Interviewer: What is the target?

Designer: A ketosteroid isomerase-related protein from Bacteroidota, possibly just one domain of it. Our binder is a nanobody.

Interviewer: These are the sequences, each numbered sequentially rather than by an antibody scheme.

Target: MSTPSQLLQDYLRFVSEGKAQQAFELFAEDGAIELPYLNSIGAPHRWAGKETLQAFFKGFPASFPNFHFKDIVIHIETDTQAFGEYHAEATRNGQPYQQHYMGRLVAENGKIKLLREALDMSQVINTAPKAK

Starting nanobody: QVQLVESGGGLVQAGGSLRLSCAASGFTKPIFQMAWYRQAPGKEREWVAAIIVGIGYTRYADSVKGRFTISRDNAKNTVYLQMNSLKPEDTAVYYCNVATFGDALGLPEYWGQGTQVTVSA

The predicted pose of the binder on its target:
């Protein structure tokens, strides 16, 4: 049964490799992704449940071309949780996108019950559509 | 059905003012950003101004900063462009642009038909 840190590492790897279905399959049937600070700009910030998560991962590569995680460090692991810091690079709206995450993963029965990530909101705002 | 309807264009003398409006309707997803672009004859379309709806953050192209003001009606999906101290170089078709929150954090964009602004010397 995968540990919380193994689930986080597998998630980050599958997303980076563009393996949307394999990333989706790491989640429990009632699992969720949350990006709470997107709420500050009125954006969607929670994707929960099988159908919503599958659609999210299927669409993600088109929204963030060449997205990959790097500089991954897992700082804390318990029997049920992992906490790490990691960076990402992508292209977003035709612009370079660099992101810094803190992620908390809650595992249940060898699946992701919750992945909650804090991110740098300035990077979201700075890659909003503009010129060209 | 999504619609962006620009209004307020016209002919004005240099040094004058115009106020453009763009009414956005039919959107089922929250709007992230509303923006104005313009295209002069024989030139590429260029970004003019934008407002990020959720936080009211505004940005301007250097060529219009201090002369143009983008604003939004809090109760409506309507964006305005107040254009002051107009110059002949501002002559263009002005286009409304909306970016929404799409699936998987995509930002799909939508365009209006444009409104002509002509600034005579």
């Amino acid at each position: 049964m995968s540990t919380p840190s193994q689930l986080l590492q597998d998630y980050l790897r599958f997303v980076s490799e563009g393996k949307a279905q394999q990333a989706f399959e790491l989640f429990a049937e009632d699992g969720a992704i949350e990006l709470p600070y997107l709420n500050s700009i009125g954006a969607p910030h929670r994707w929960a449940g099988k159908e919503t998560l599958q659609a999210f991962f299927k669409g993600f590569p088109a929204s963030f071309p060449n997205f990959h995680f790097k500089d991954i460090v897992i700082h804390i692991e318990t029997d049920t949780q992992a906490f790490g810091e990691y960076h990402a690079e992508a292209t977003r709206n035709g612009q370079p996108y660099q992101q810094h995450y803190m992620g908390r993963l809650v595992a249940e029965n060898g699946k992701i019950k919750l992945l909650r990530e804090a991110l740098d909101m300035s990077q979201v705002i700075n890659t909003a559509p503009k010129a060209k | 059905q999504v619609q962006l309807v620009e209004s307020g264009g016209g002919l004005v003398q240099a040094g004058g003012s115009l106020r453009l409006s763009c009414a956005a309707s039919g959107f089922t997803k929250p709007i992230f950003q509303m923006a104005w672009y313009r295209q002069a004859p024989g030139k590429e379309r260029e970004w003019v101004a934008a407002i990020i709806v959720g936080i009211g953050y505004t940005r301007y192209a250097d060529s219009v900063k201090g002369r143009f003001t983008i604003s939004r009606d809090n109760a409506k999906n309507t964006v305005y462009l107040q254009m002051n101290s107009l110059k002949p170089e501002d002559t263009a078709v002005y286009y409304c642009n909306v970016a929404t929150f799409g699936d998987a954090l995509g930002l799909p964009e939508y365009w209006g038909q444009g409104t002509q602004v002509t600034v005579s010397a």

Where is the site?

Designer: It includes the target's hydrophobic L38, I41, W47, F56, F60 and F64, the polar S63, R92 and N93, and a stretch from V124 to K130. All structures and binding outcomes here are computed predictions, not measurements.

Interviewer: What does the nanobody swap A104L do, in CDR3?

Designer: A104 sits against the target's F56, G59 and F60, and its backbone hydrogen-bonds to S63. Leucine is far less likely to bind, by the model. No reliable pose emerges, probably for lack of room.

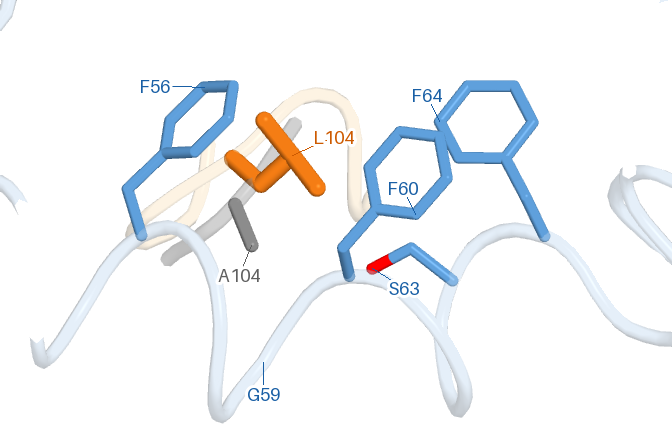
A104L near target F56, G59, F60 and S63, with the old side chain gray, the new one orange and target residues blue. The close-ups each come from a single predicted structure, whose polar contacts are dashed; some don't hold up in repeat predictions, and the text doesn't count them.

Interviewer: And next door, L105F?

Designer: L105 nestles among the target's L38, W47, F56 and F64. This candidate is a poorer predicted binder. The ring additionally reaches L35 and F60, so fit seems to matter more than extra contact.

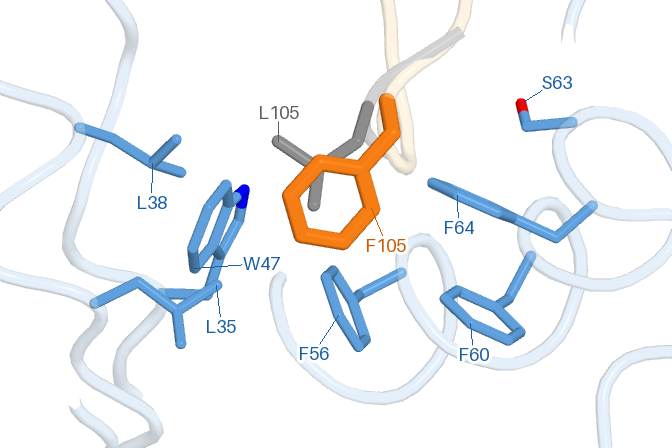
L105F among target L35, L38, W47, F56, F60 and F64.

Interviewer: What about F101A, also in CDR3?

Designer: F101 covers the target's I41, G42, A43 and P44. The modelled interaction gets much weaker, with no dependable placement. A methyl group presumably cannot cover that patch.

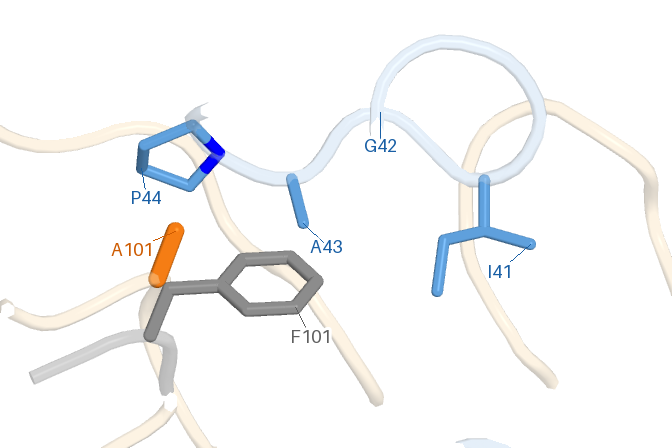
F101A beside target I41 through P44.

Interviewer: How does P30S fare in CDR1?

Designer: P30 only grazes the target's G42. The score is essentially unchanged. Serine grazes it too, suggesting a peripheral position, and the incumbent remains the starting design.

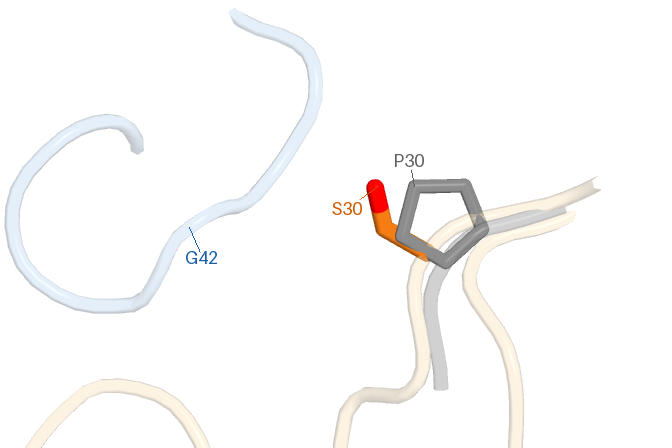
P30S near target G42.

Interviewer: Q33M, in the same loop?

Designer: Q33 hydrogen-bonds to the backbone of the target's P129. Methionine is predicted to destabilize the complex. It touches P129 but cannot supply that bond, a likely cost. The binder's L105 also trades contact with target F56 for a backbone bond to R92.

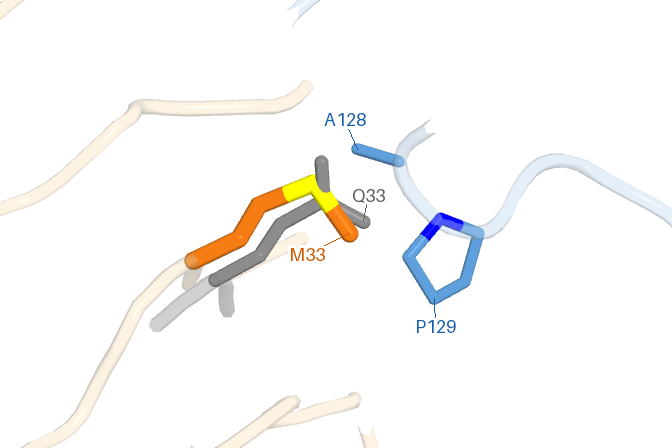
Q33M beside target A128 and P129.

Interviewer: What happens with I55S in CDR2?

Designer: I55 leans on the target's I41. The candidate is inferior by the score. Serine merely brushes S40 and I41, probably leaving that hydrophobic spot poorly covered. The binder's L105 makes the same trade as before.

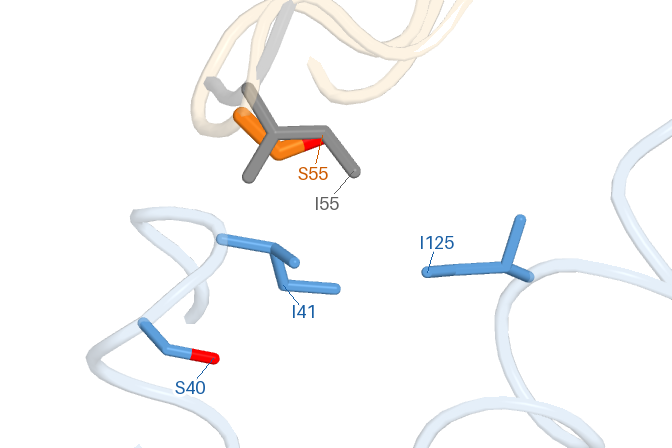
I55S near target S40, I41 and I125.

Interviewer: Back in CDR1, F32T?

Designer: F32 spans the target's I41, A128 and P129. Threonine makes a far poorer predicted binder, without a trustworthy pose. It is probably too short to replace the ring.

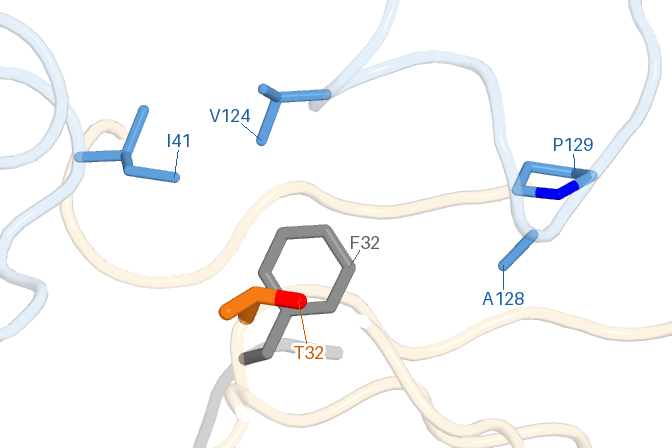
F32T near target I41, V124, A128 and P129.

Interviewer: And Q33E?

Designer: Again the swap replaces the glutamine bonded to the target's P129 backbone. The modelled interaction weakens. Glutamate only skims A128 and P129. Like methionine, it lacks a donor for a backbone carbonyl, which may explain both results.

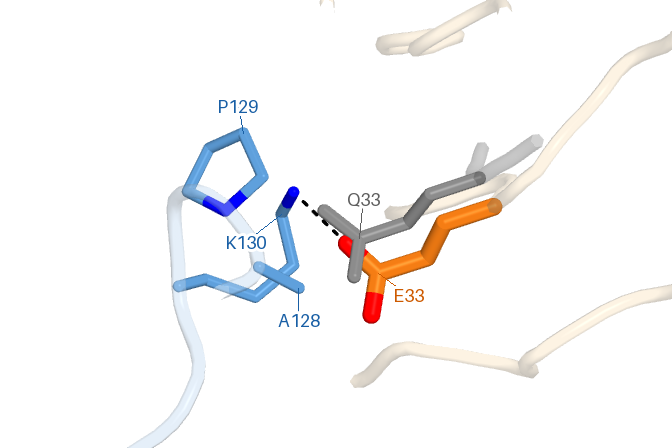
Q33E near target A128, P129 and K130.

Interviewer: What does L105I do?

Designer: It replaces the leucine amid the target's L38, W47, F56 and F64 with an isomer. By the model, binding is far less likely, and no convincing pose appears. Branching nearer the backbone may not suit this pocket.

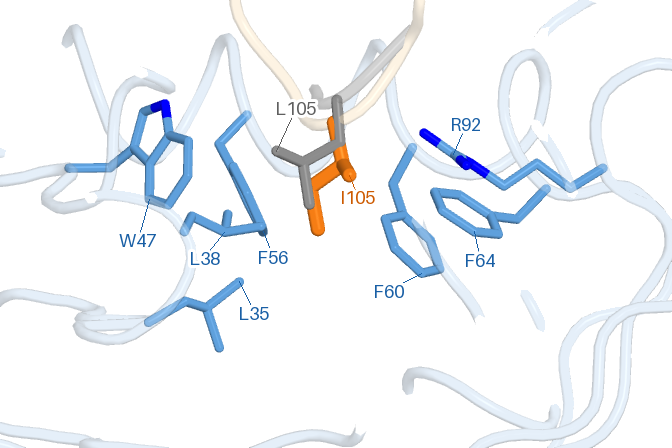
L105I among target L38, W47, F56 and F64.

Interviewer: How about F101W?

Designer: The original ring lies over the target's I41 through P44. Tryptophan is predicted to stabilize the complex, and this candidate becomes the incumbent. It keeps I41, A43 and P44, though not G42. Elsewhere, binder L105 leaves target F56 and bonds to R92 through its backbone, while binder L107 loses R92. Given the alanine result, a broad aromatic face probably suits this patch.

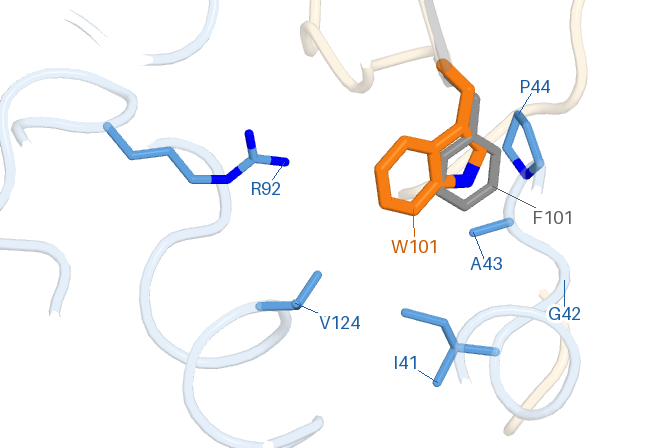
F101W near target I41 through P44, R92 and V124.

Interviewer: With W101 in place, what about F32I?

Designer: F32 now contacts just the target's A128. The candidate is far inferior by the score and has no reliable pose. Together with threonine, this suggests that hydrophobicity is not enough, and the ring's shape matters.

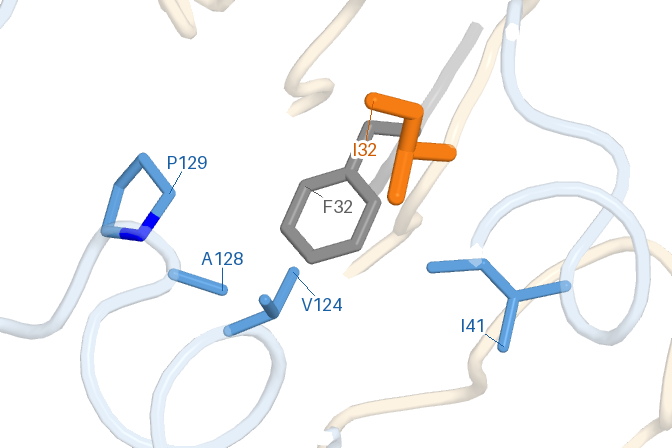
F32I near target I41, V124, A128 and P129.

Interviewer: And L105I on this incumbent?

Designer: Here L105 touches the target's L38, W47 and F64, with a backbone bond to R92. The modelled interaction gets much weaker. Isoleucine keeps those contacts and adds L35, but binder A104 and G106 lose their backbone bonds to target S63, and binder R59 nears the like-charged target K130. The altered branching may displace the loop.

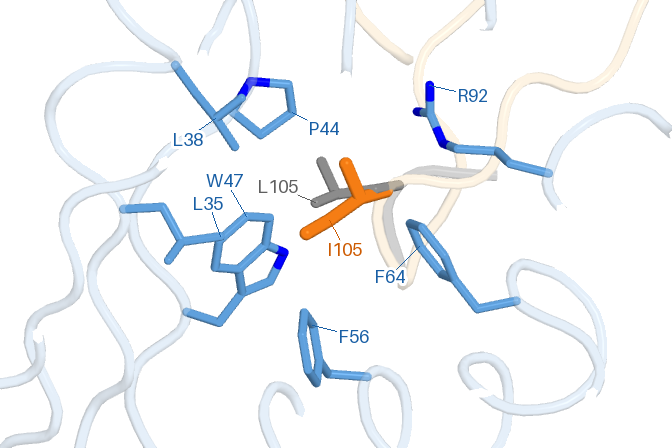
L105I among target L35, L38, W47, F64 and R92.

Interviewer: What about G106Q, one step along?

Designer: G106 bonds to the target's S63 through its backbone. Predicted binding is about level, so the incumbent stays. The bond survives despite small contact shifts elsewhere, presumably because it needs no particular side chain.

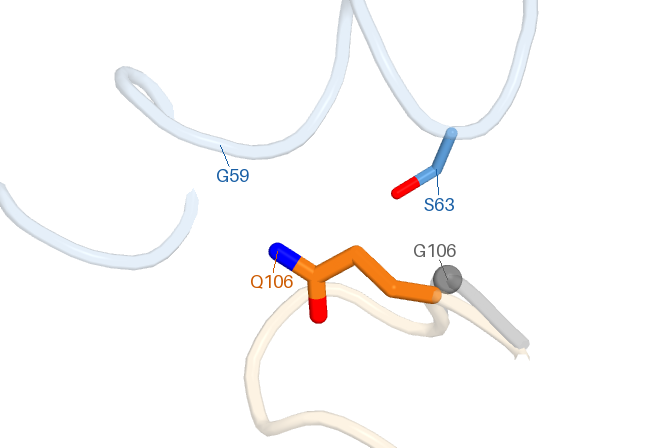
G106Q beside target G59 and S63.

Interviewer: And R59P in CDR2?

Designer: The binder's R59 has no lasting target contact in the incumbent. Proline is less likely to bind, by the model. It makes no steady contact either, but binder I52 and Y57 lose the target's I125. Proline may distort the strand supporting them.

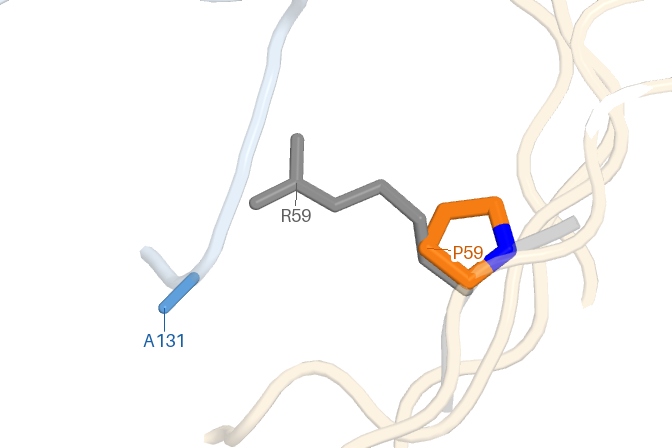
R59P with target A131.

Interviewer: G54A, in the same loop?

Designer: G54 also lacks a steady target contact. Alanine gives a better predicted binder and joins W101 in the incumbent. Its methyl meets the target's I41, which binder I55 gives up. It may cover I41 more snugly or steady the loop.

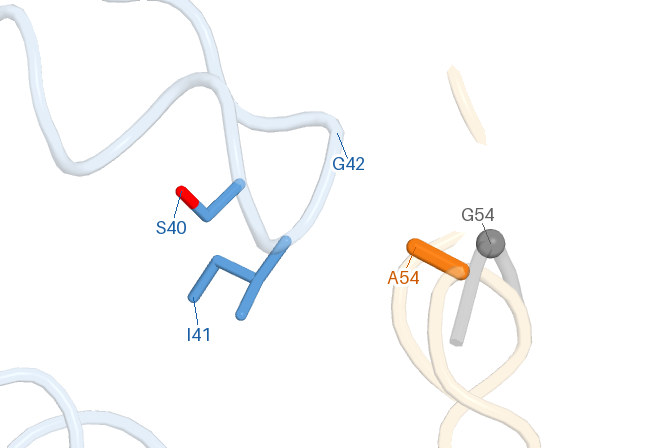
G54A beside target S40, I41 and G42.

Interviewer: What does L107N do in CDR3?

Designer: L107 rests against the target's R92 and P129. The modelled interaction gets much stronger, so N107 is carried forward too. Asparagine keeps P129 and hydrogen-bonds to R92 and N93, probably satisfying polar groups that leucine's side chain cannot. Binder F32 regains target P129, while binder L105 loses its bond to R92.

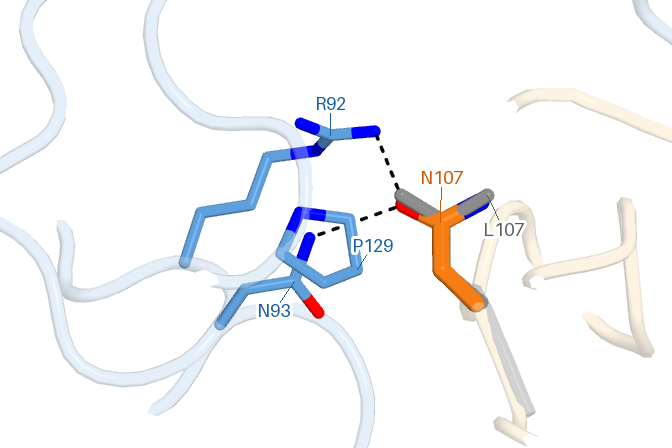
L107N beside target R92, N93 and P129.

Interviewer: And A99I, earlier in that loop?

Designer: A99 touches the target's P129. Isoleucine is predicted to destabilize the complex severely. It still meets P129, but binder F32 and E109 no longer do, and binder D103 loses its backbone bond to target S63. The bulk probably pushes the partners apart.

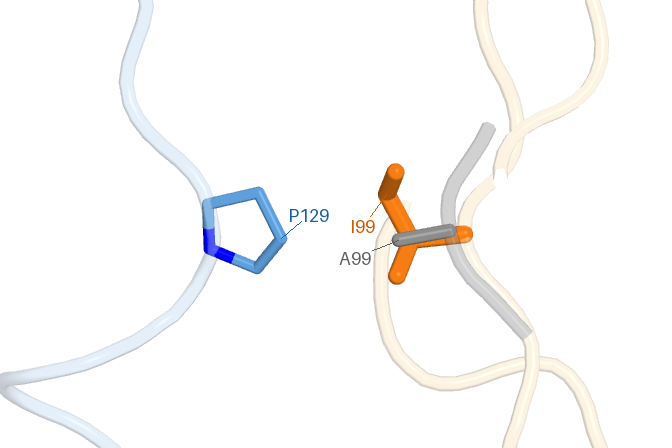
A99I against target P129.

Interviewer: What about N107Q?

Designer: N107 bonds to the target's R92 and N93 and touches P129. Glutamine is inferior by the score. It keeps all of these, although binder I52 loses target I125. The local contacts don't explain the drop, but the extra length might shift the binder.

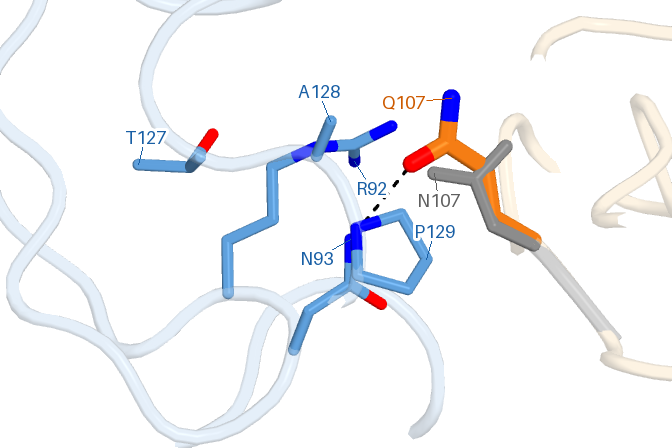
N107Q near target R92, N93 and P129.

Interviewer: Which design is best overall?

Designer: The one carrying G54A/F101W/L107N, a far better predicted binder than the start, with a confidently modelled interface.

Its sequence: QVQLVESGGGLVQAGGSLRLSCAASGFTKPIFQMAWYRQAPGKEREWVAAIIVAIGYTRYADSVKGRFTISRDNAKNTVYLQMNSLKPEDTAVYYCNVATWGDALGNPEYWGQGTQVTVSA

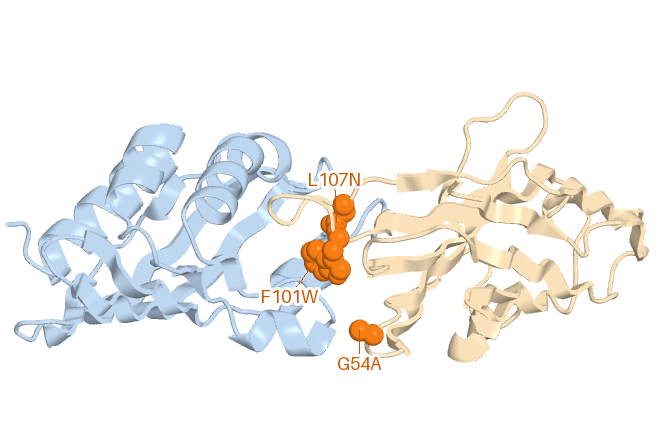
The final complex, with the target pale blue, the binder pale orange and the side chains that differ from the start as orange spheres.

Interviewer: So what does this target want from a binder?

Designer: The predictions favor a closely fitted CDR3. That means tryptophan at 101 over the target's I41, A43 and P44, leucine at 105 among its L38, W47 and F64, and asparagine at 107 for its R92 and N93. Alanines suit the apparently tight positions 99 and 104, and the loop's backbone holds target S63. Outside CDR3, they favor phenylalanine at 32 and glutamine's hydrogen bond at 33, both by target P129, and alanine at 54 against target I41. Binder positions 30 and 106 each tolerate the swap tried.

They argue against extra bulk at 99 or 104, losing the rings at 32 or 101, reshaping the leucine at 105, and lengthening the amide at 107. Methionine or glutamate at 33, serine at 55 and proline at 59 are also best avoided.